The target is a type II toxin-antitoxin system RelE/ParE family toxin from Pseudomonadota.

Target sequence: MRIFKTKWFNREAKSHAIKDDELSEAIKAVLQGKADNLGGGVYKKRLNQNRDRAIVLAKGGEHWFYTFLYAKQDMANISYRELAGFRELAKHYACLTAPQITALIHSKELVEVLHDSKN

Starting nanobody, numbered sequentially along the chain: EVQLVESGGRLVRTGGSLRLSCAASGFIFDIYSMGWFRQAPGKEREVVAAISVGGGITWHADFVKGRFTISRDNAKNTVYLQMNSLKPEDTAVYYCAASSNYRVGPPRVSDYWGQGTQVTVSS

In silico complex, binder last:
Amino acid sequence: MRIFKTKWFNREAKSHAIKDDELSEAIKAVLQGKADNLGGGVYKKRLNQNRDRAIVLAKGGEHWFYTFLYAKQDMANISYRELAGFRELAKHYACLTAPQITALIHSKELVEVLHDSKN
Amino acid sequence: EVQLVESGGRLVRTGGSLRLSCAASGFIFDIYSMGWFRQAPGKEREVVAAISVGGGITWHADFVKGRFTISRDNAKNTVYLQMNSLKPEDTAVYYCAASSNYRVGPPRVSDYWGQGTQVTVSS
């Protein structure tokens, strides 16, 4: 299982003081059904002591992409139009090949969440 | 190499219409939001319109609302700006921009920028 942040999510996570350990644990919780499943491979997960929300995209259950972060105080819920946009994004991420993911990491458009840095 | 190449800017009369195109290459277009910005001589660059990765969410600045429409064709790696009812104050260089920020609303930071295309609206 591999977990990624988009470039923008990575910046937002740093500004919200959300560390990779929390992002890794949150995916374990998603797999246990402890998140909002919005359909189409799109999940909403509460982070940072319920102060923040993350949109996470699933690719076949083996790859997870953190794509969007917002504070609860800034945005109550994702609108229907926003959700449609994330479902489209999830489809595109699901079609990424291993070479494309590697290229995105090399270009720093994706940053991998490393919960065990000694591997 | 990332490239955004705008085209379609030209001289048009007040009340005329124009369609701008922006061809993208060197990145995975389908996972970026897109926007159009403009800069008139002596003015700061301002956001005109923005569109989500799937095209389902659009935003337009109040000064172009009802006149301009942003759209995208992910199969062609292209974003468009349809400009109707043009006014002399729409005269500017128009820039295409790409952003990995998926927030709804005007983009505040963009990752990649085009070189711009000149639109001139005469009286």

All structures and binding outcomes here are computed, not measured.

What happens if the nanobody's Ile57 changes to Arg and Val109 to Thr?

Prediction: This candidate scores below the start and has no reliable pose. Ile57 in CDR2 rests against the target's Arg81, so an arginine there may be repelled, though the mutation at 109 could also contribute.

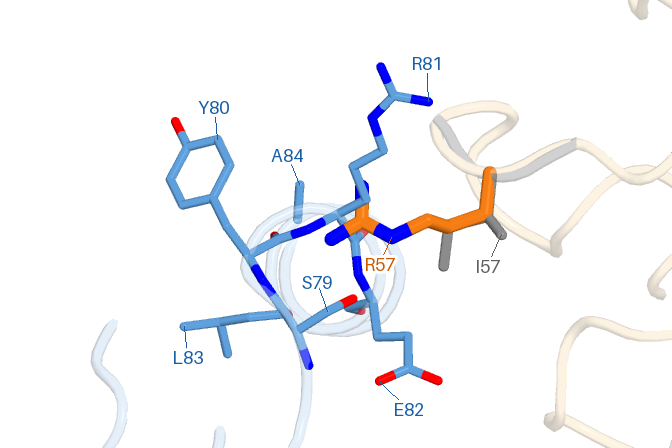
Ile57 to Arg, overlaid on the earlier pose near target Arg81, with the old side chain gray, the new one orange and target residues blue. Each close-up shows one of several predicted models, with close polar atoms joined by dashes; the text follows the consensus of the predictions, so the two can differ.

How about Ser99 to Leu, Ser100 to Leu and Asn101 to Ile in CDR3?

Prediction: The trio scores below the start, with its placement uncertain. Ser100 grazes the target's Lys7 and Trp8, and Asn101 leans on Trp8. Bulky, greasy replacements may fit poorly here.

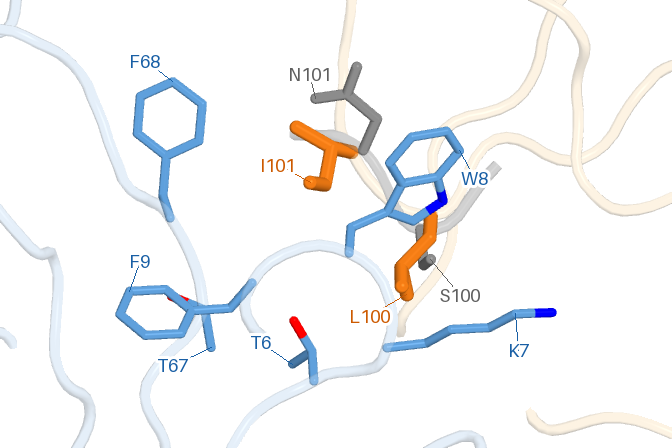
Asn101 to Ile and Ser100 to Leu, overlaid on the earlier pose near target Lys7 and Trp8.

What do Asp30 to Ser, Tyr32 to His and Ser110 to Ala do?

Prediction: They score above the start, and all three carry forward. In CDR1, position 30 trades packing against the target's His92 for a backbone hydrogen bond to it. The smaller His32 gives up tyrosine's packing but keeps its hydrogen bond to target Glu109, which the binder's Tyr112 now also leans on. Position 110 makes no lasting contact either way.

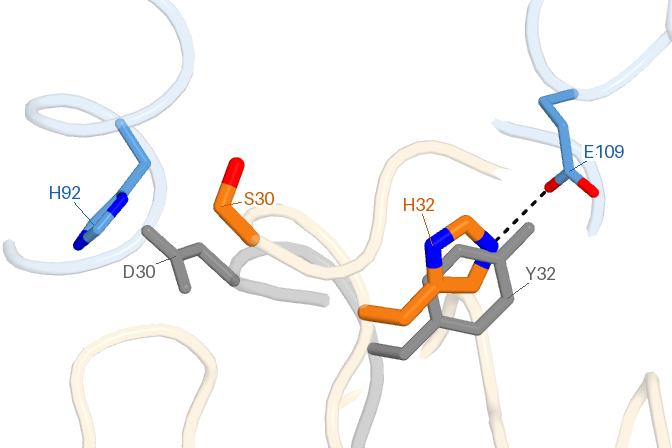
Tyr32 to His and Asp30 to Ser, with target His92 and Glu109.

What if Thr58 goes to Trp and Tyr102 to Asn?

Prediction: The result scores below the best design so far. Trp58 makes a backbone hydrogen bond to target Arg81, which threonine only brushes. Asn102 keeps tyrosine's contact with target Gly85, bonds to its backbone and reaches Leu89. These apparent gains don't explain the drop.

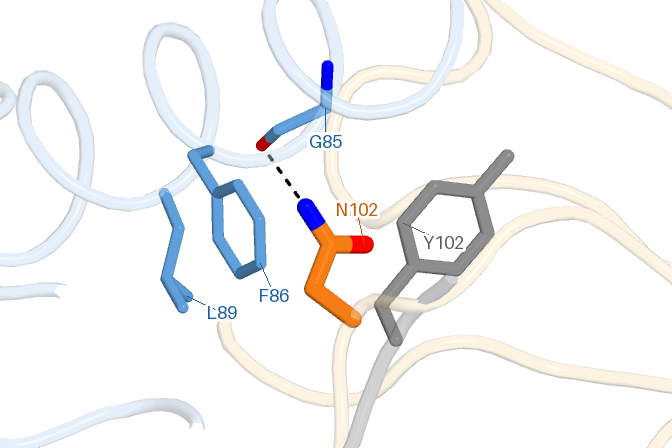
Tyr102 to Asn, with target Gly85, Phe86 and Leu89.

How do Val53 to Ser, Ser100 to Tyr and Val104 to Tyr fare?

Prediction: They score far below the best design so far and yield no dependable pose. Val53 nestles against the target's Glu88, Leu89 and His92, a helical patch that small, polar serine probably covers poorly. The tyrosines also add bulk where contact was only glancing.

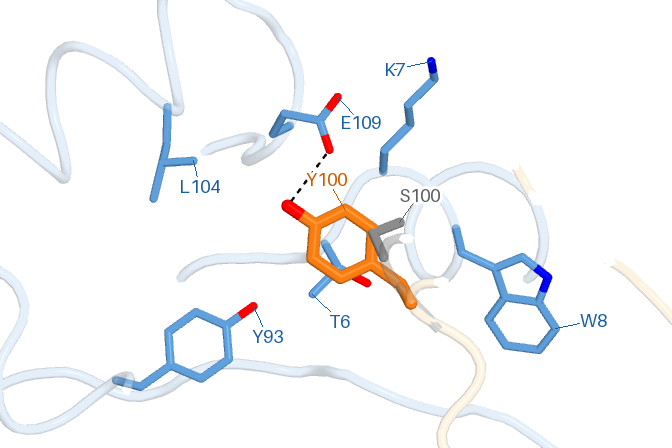
Ser100 to Tyr, with target Thr6, Lys7, Trp8 and Glu109.

And Gly55 to Thr, Ile57 to Leu and Asn101 to Ile?

Prediction: This set scores far below the best design so far and cannot be placed with confidence. Gly55 skims target Glu88, Ile57 lies against Arg81 and Ala84, and Asn101 meets Trp8. Losing a flexible glycine or reshaping either side chain could spoil the fit.

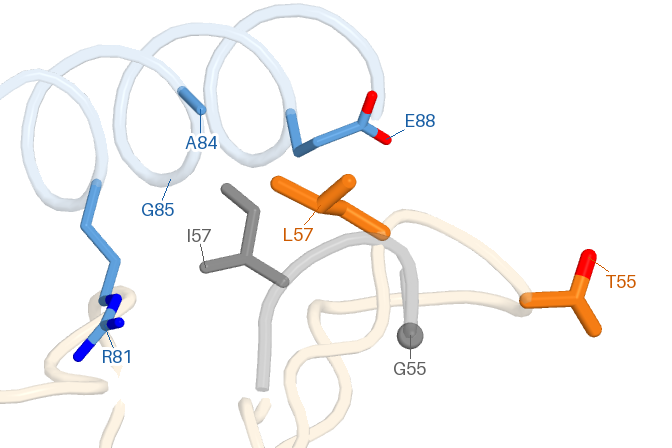
Ile57 to Leu and Gly55 to Thr, with target Arg81, Ala84 and Glu88.

What comes of Gly56 to Ser with Asp111 to Ile?

Prediction: The pair scores far above the best design so far and is kept. Ser56 retains glycine's backbone hydrogen bond to target Glu88 and adds one through its hydroxyl. In CDR3, Asp111 forms a salt bridge with target Arg11 but sits near the negative Glu109. Isoleucine gives up that bridge and packs against Glu109, plausibly relieving repulsion. The binder's Ile31 also reaches target Leu96, and Val53 gains a backbone bond to Glu88.

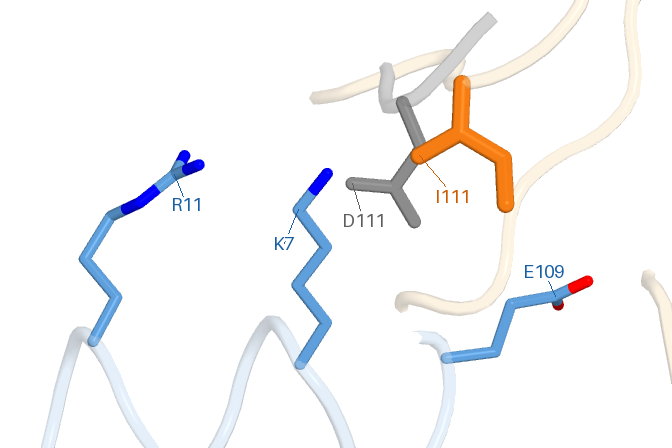
Asp111 to Ile, with target Lys7, Arg11 and Glu109.

What about Ser30 to Arg and Ser56 to Phe?

Prediction: This candidate scores far below the best design so far. Arg30 still bonds to target His92 and adds Cys95 and Gln100, but Phe56 has no hydroxyl for target Glu88. The contacts just gained by the binder's Ile31 and Val53 disappear too, and these losses seem to outweigh the additions.

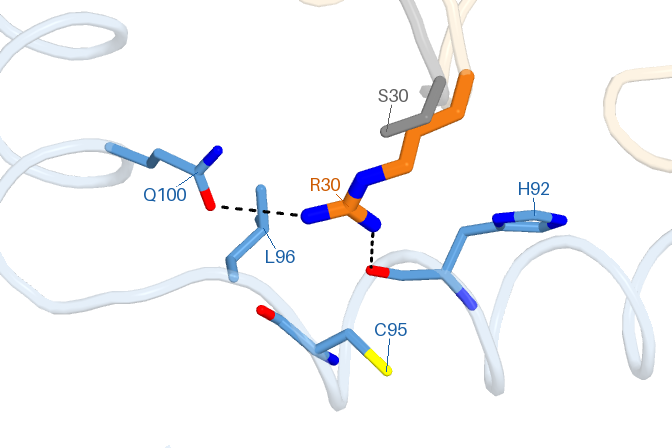
Ser30 to Arg, with target His92, Cys95 and Gln100.

Where do Ser56 to Ala, Tyr102 to Arg and Tyr112 to Asp land?

Prediction: They score far below the best design so far, without a trustworthy pose. Alanine cannot make serine's side-chain bond to target Glu88, and arginine brings charge where Tyr102 covers target Leu89. Aspartate may repel target Glu109, the hydrogen-bond partner of Tyr112.

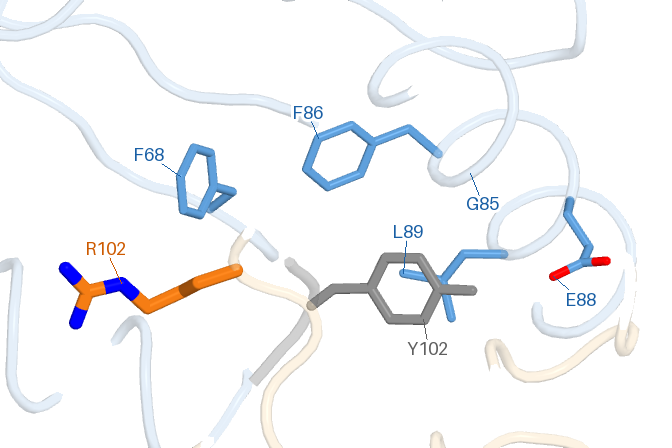
Tyr102 to Arg, overlaid on the earlier pose near target Phe68, Phe86 and Leu89.

What follows from Phe27 to His and Ile111 to Arg?

Prediction: Together they score far below the best design so far. Position 27 goes from brushing target Glu109 to resting on Ser107. Arg111 leaves Glu109 and sits near the target's positive Lys7 and Arg11, a likely source of repulsion. CDR1 also loses packing through Ile28 and Ile31.

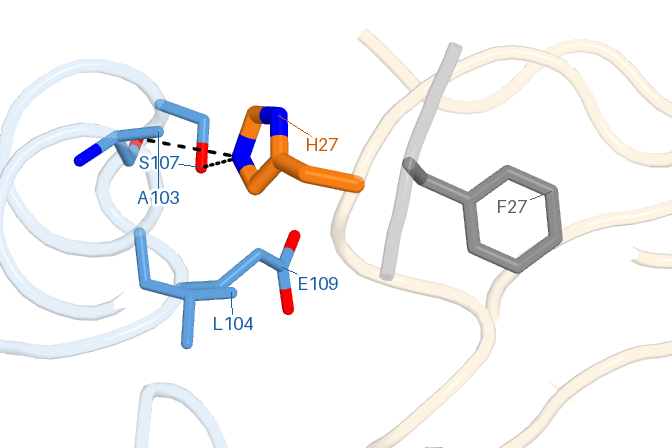
Phe27 to His, with target Ser107 and Glu109.

How does CDR3 take Asn101 to Gln and Arg103 to Asn?

Prediction: The candidate scores far below the best design so far. Asn101 has no stable contact at this stage, and glutamine only grazes target Trp8 and Thr67. Position 103 moves from target Phe68 to Glu82, perhaps leaving the aromatic ring less covered.

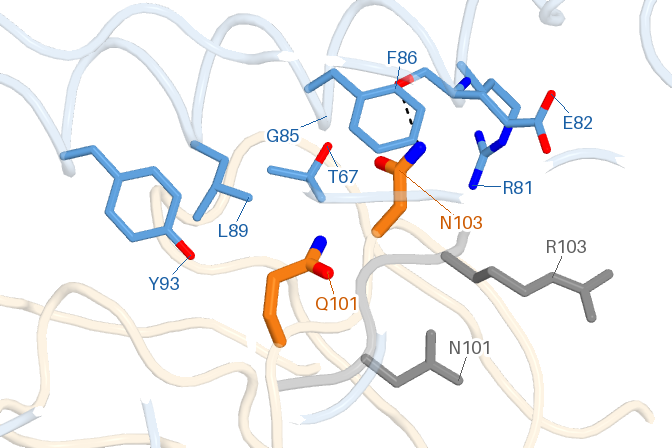
Arg103 to Asn and Asn101 to Gln, with target Thr67 and Glu82.

What if Ile31 changes to Leu and Arg103 to Val?

Prediction: This pair scores far below the best design so far, and its pose is unresolved. Ile31 fits among the target's His92, Tyr93, Leu96 and Leu104, where leucine's different branching may matter. Valine may also be too short to replace Arg103 against target Phe68.

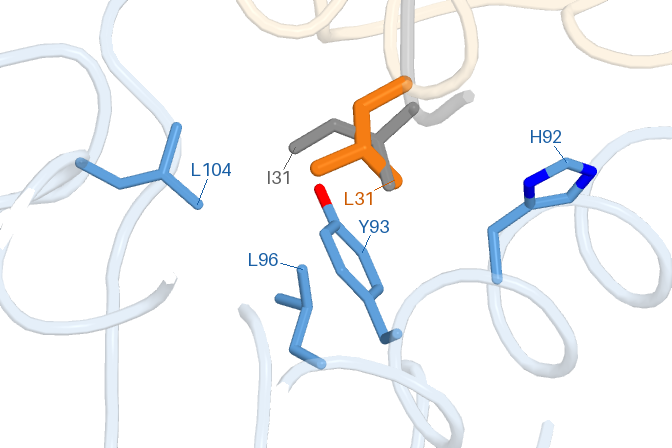
Ile31 to Leu, with target His92, Tyr93, Leu96 and Leu104.

How about Ile31 to Thr, Asn101 to Tyr and Ile111 to Arg?

Prediction: The combination scores far below the best design so far, with no convincing placement. Threonine would bring a hydroxyl into Ile31's largely hydrophobic niche, Tyr101 adds bulk, and Arg111 could again face the target's positive charges.

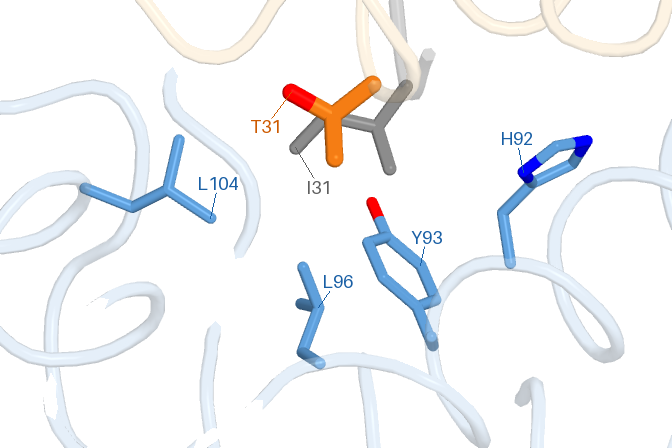
Ile31 to Thr, with target His92, Tyr93, Leu96 and Leu104.

What do Pro106 to Arg and Val109 to Asp bring?

Prediction: They score above the best design so far, and both stay. The binder's Asp109 hydrogen-bonds to target Trp8, which valine only brushes, presumably by accepting the ring's NH. Arg106 lightly touches Trp8, whereas proline has no regular partner. Elsewhere in CDR3, Ser100 bonds to Trp8's backbone, and Asn101 and Tyr102 take over target Phe68 from Arg103, with Tyr102 leaving target Leu89.

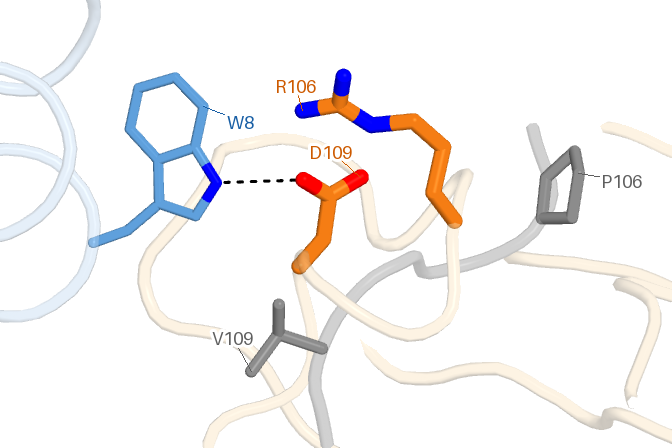
Val109 to Asp and Pro106 to Arg, with target Trp8.

What happens with Ser56 to Thr, Asp109 to Ser and Tyr112 to Val?

Prediction: This candidate scores far below the best design so far. Thr56 preserves the bonds to target Glu88, so the other mutations are likelier causes. Ser109 loses the bond to target Trp8, as does Ser100, and Val112 no longer holds target Glu109. A new salt bridge from Arg103 to target Glu82 does not compensate.

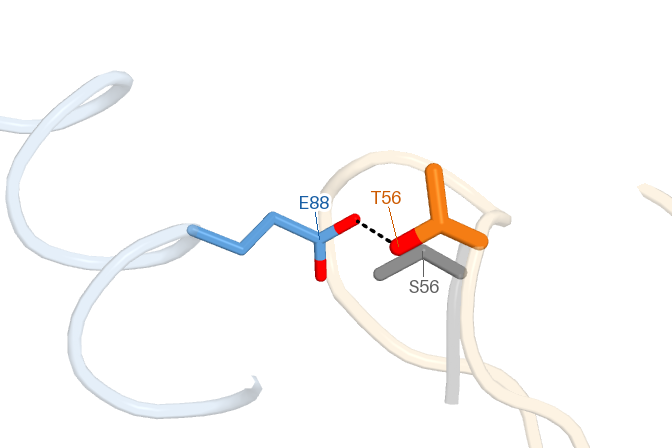
Ser56 to Thr, with target Glu88.

The best design overall scores far above the start and has a confidently predicted interface. It carries Asp30 to Ser, Tyr32 to His, Gly56 to Ser, Pro106 to Arg, Val109 to Asp, Ser110 to Ala and Asp111 to Ile.

Final sequence: EVQLVESGGRLVRTGGSLRLSCAASGFIFSIHSMGWFRQAPGKEREVVAAISVGGSITWHADFVKGRFTISRDNAKNTVYLQMNSLKPEDTAVYYCAASSNYRVGRPRDAIYWGQGTQVTVSS

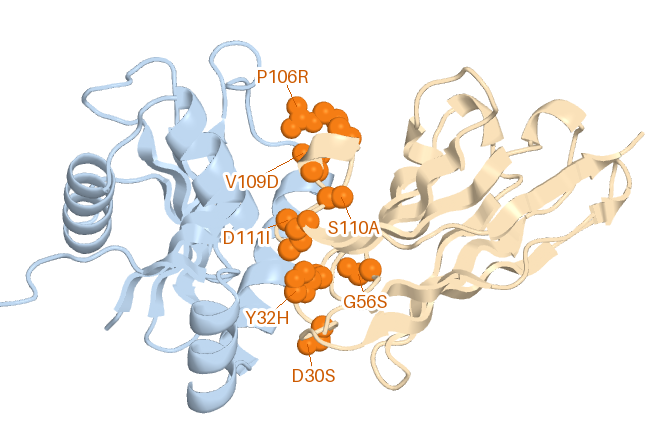
The final complex, with the target pale blue, the binder pale orange and side chains that differ from the start as orange spheres.

Because the mutations come in groups, each position's role is an inference. The predictions favor branched hydrophobic side chains against the target's helices, with Ile31 among His92, Tyr93, Leu96 and Leu104, and Val53 on Leu89. The binder's aromatic Tyr102 covers target Phe68 and Phe86. Around these, the predictions favor hydrogen-bond partners: a small hydroxyl at 56 for target Glu88, His32 and Tyr112 for target Glu109, and an acceptor such as aspartate at binder position 109 for target Trp8.

Position 111, between opposite target charges, appears best left uncharged. The predictions also argue against bulk at 56 or 100, shortening Arg103, and giving up the packing of Ile31, Val53 or Tyr112.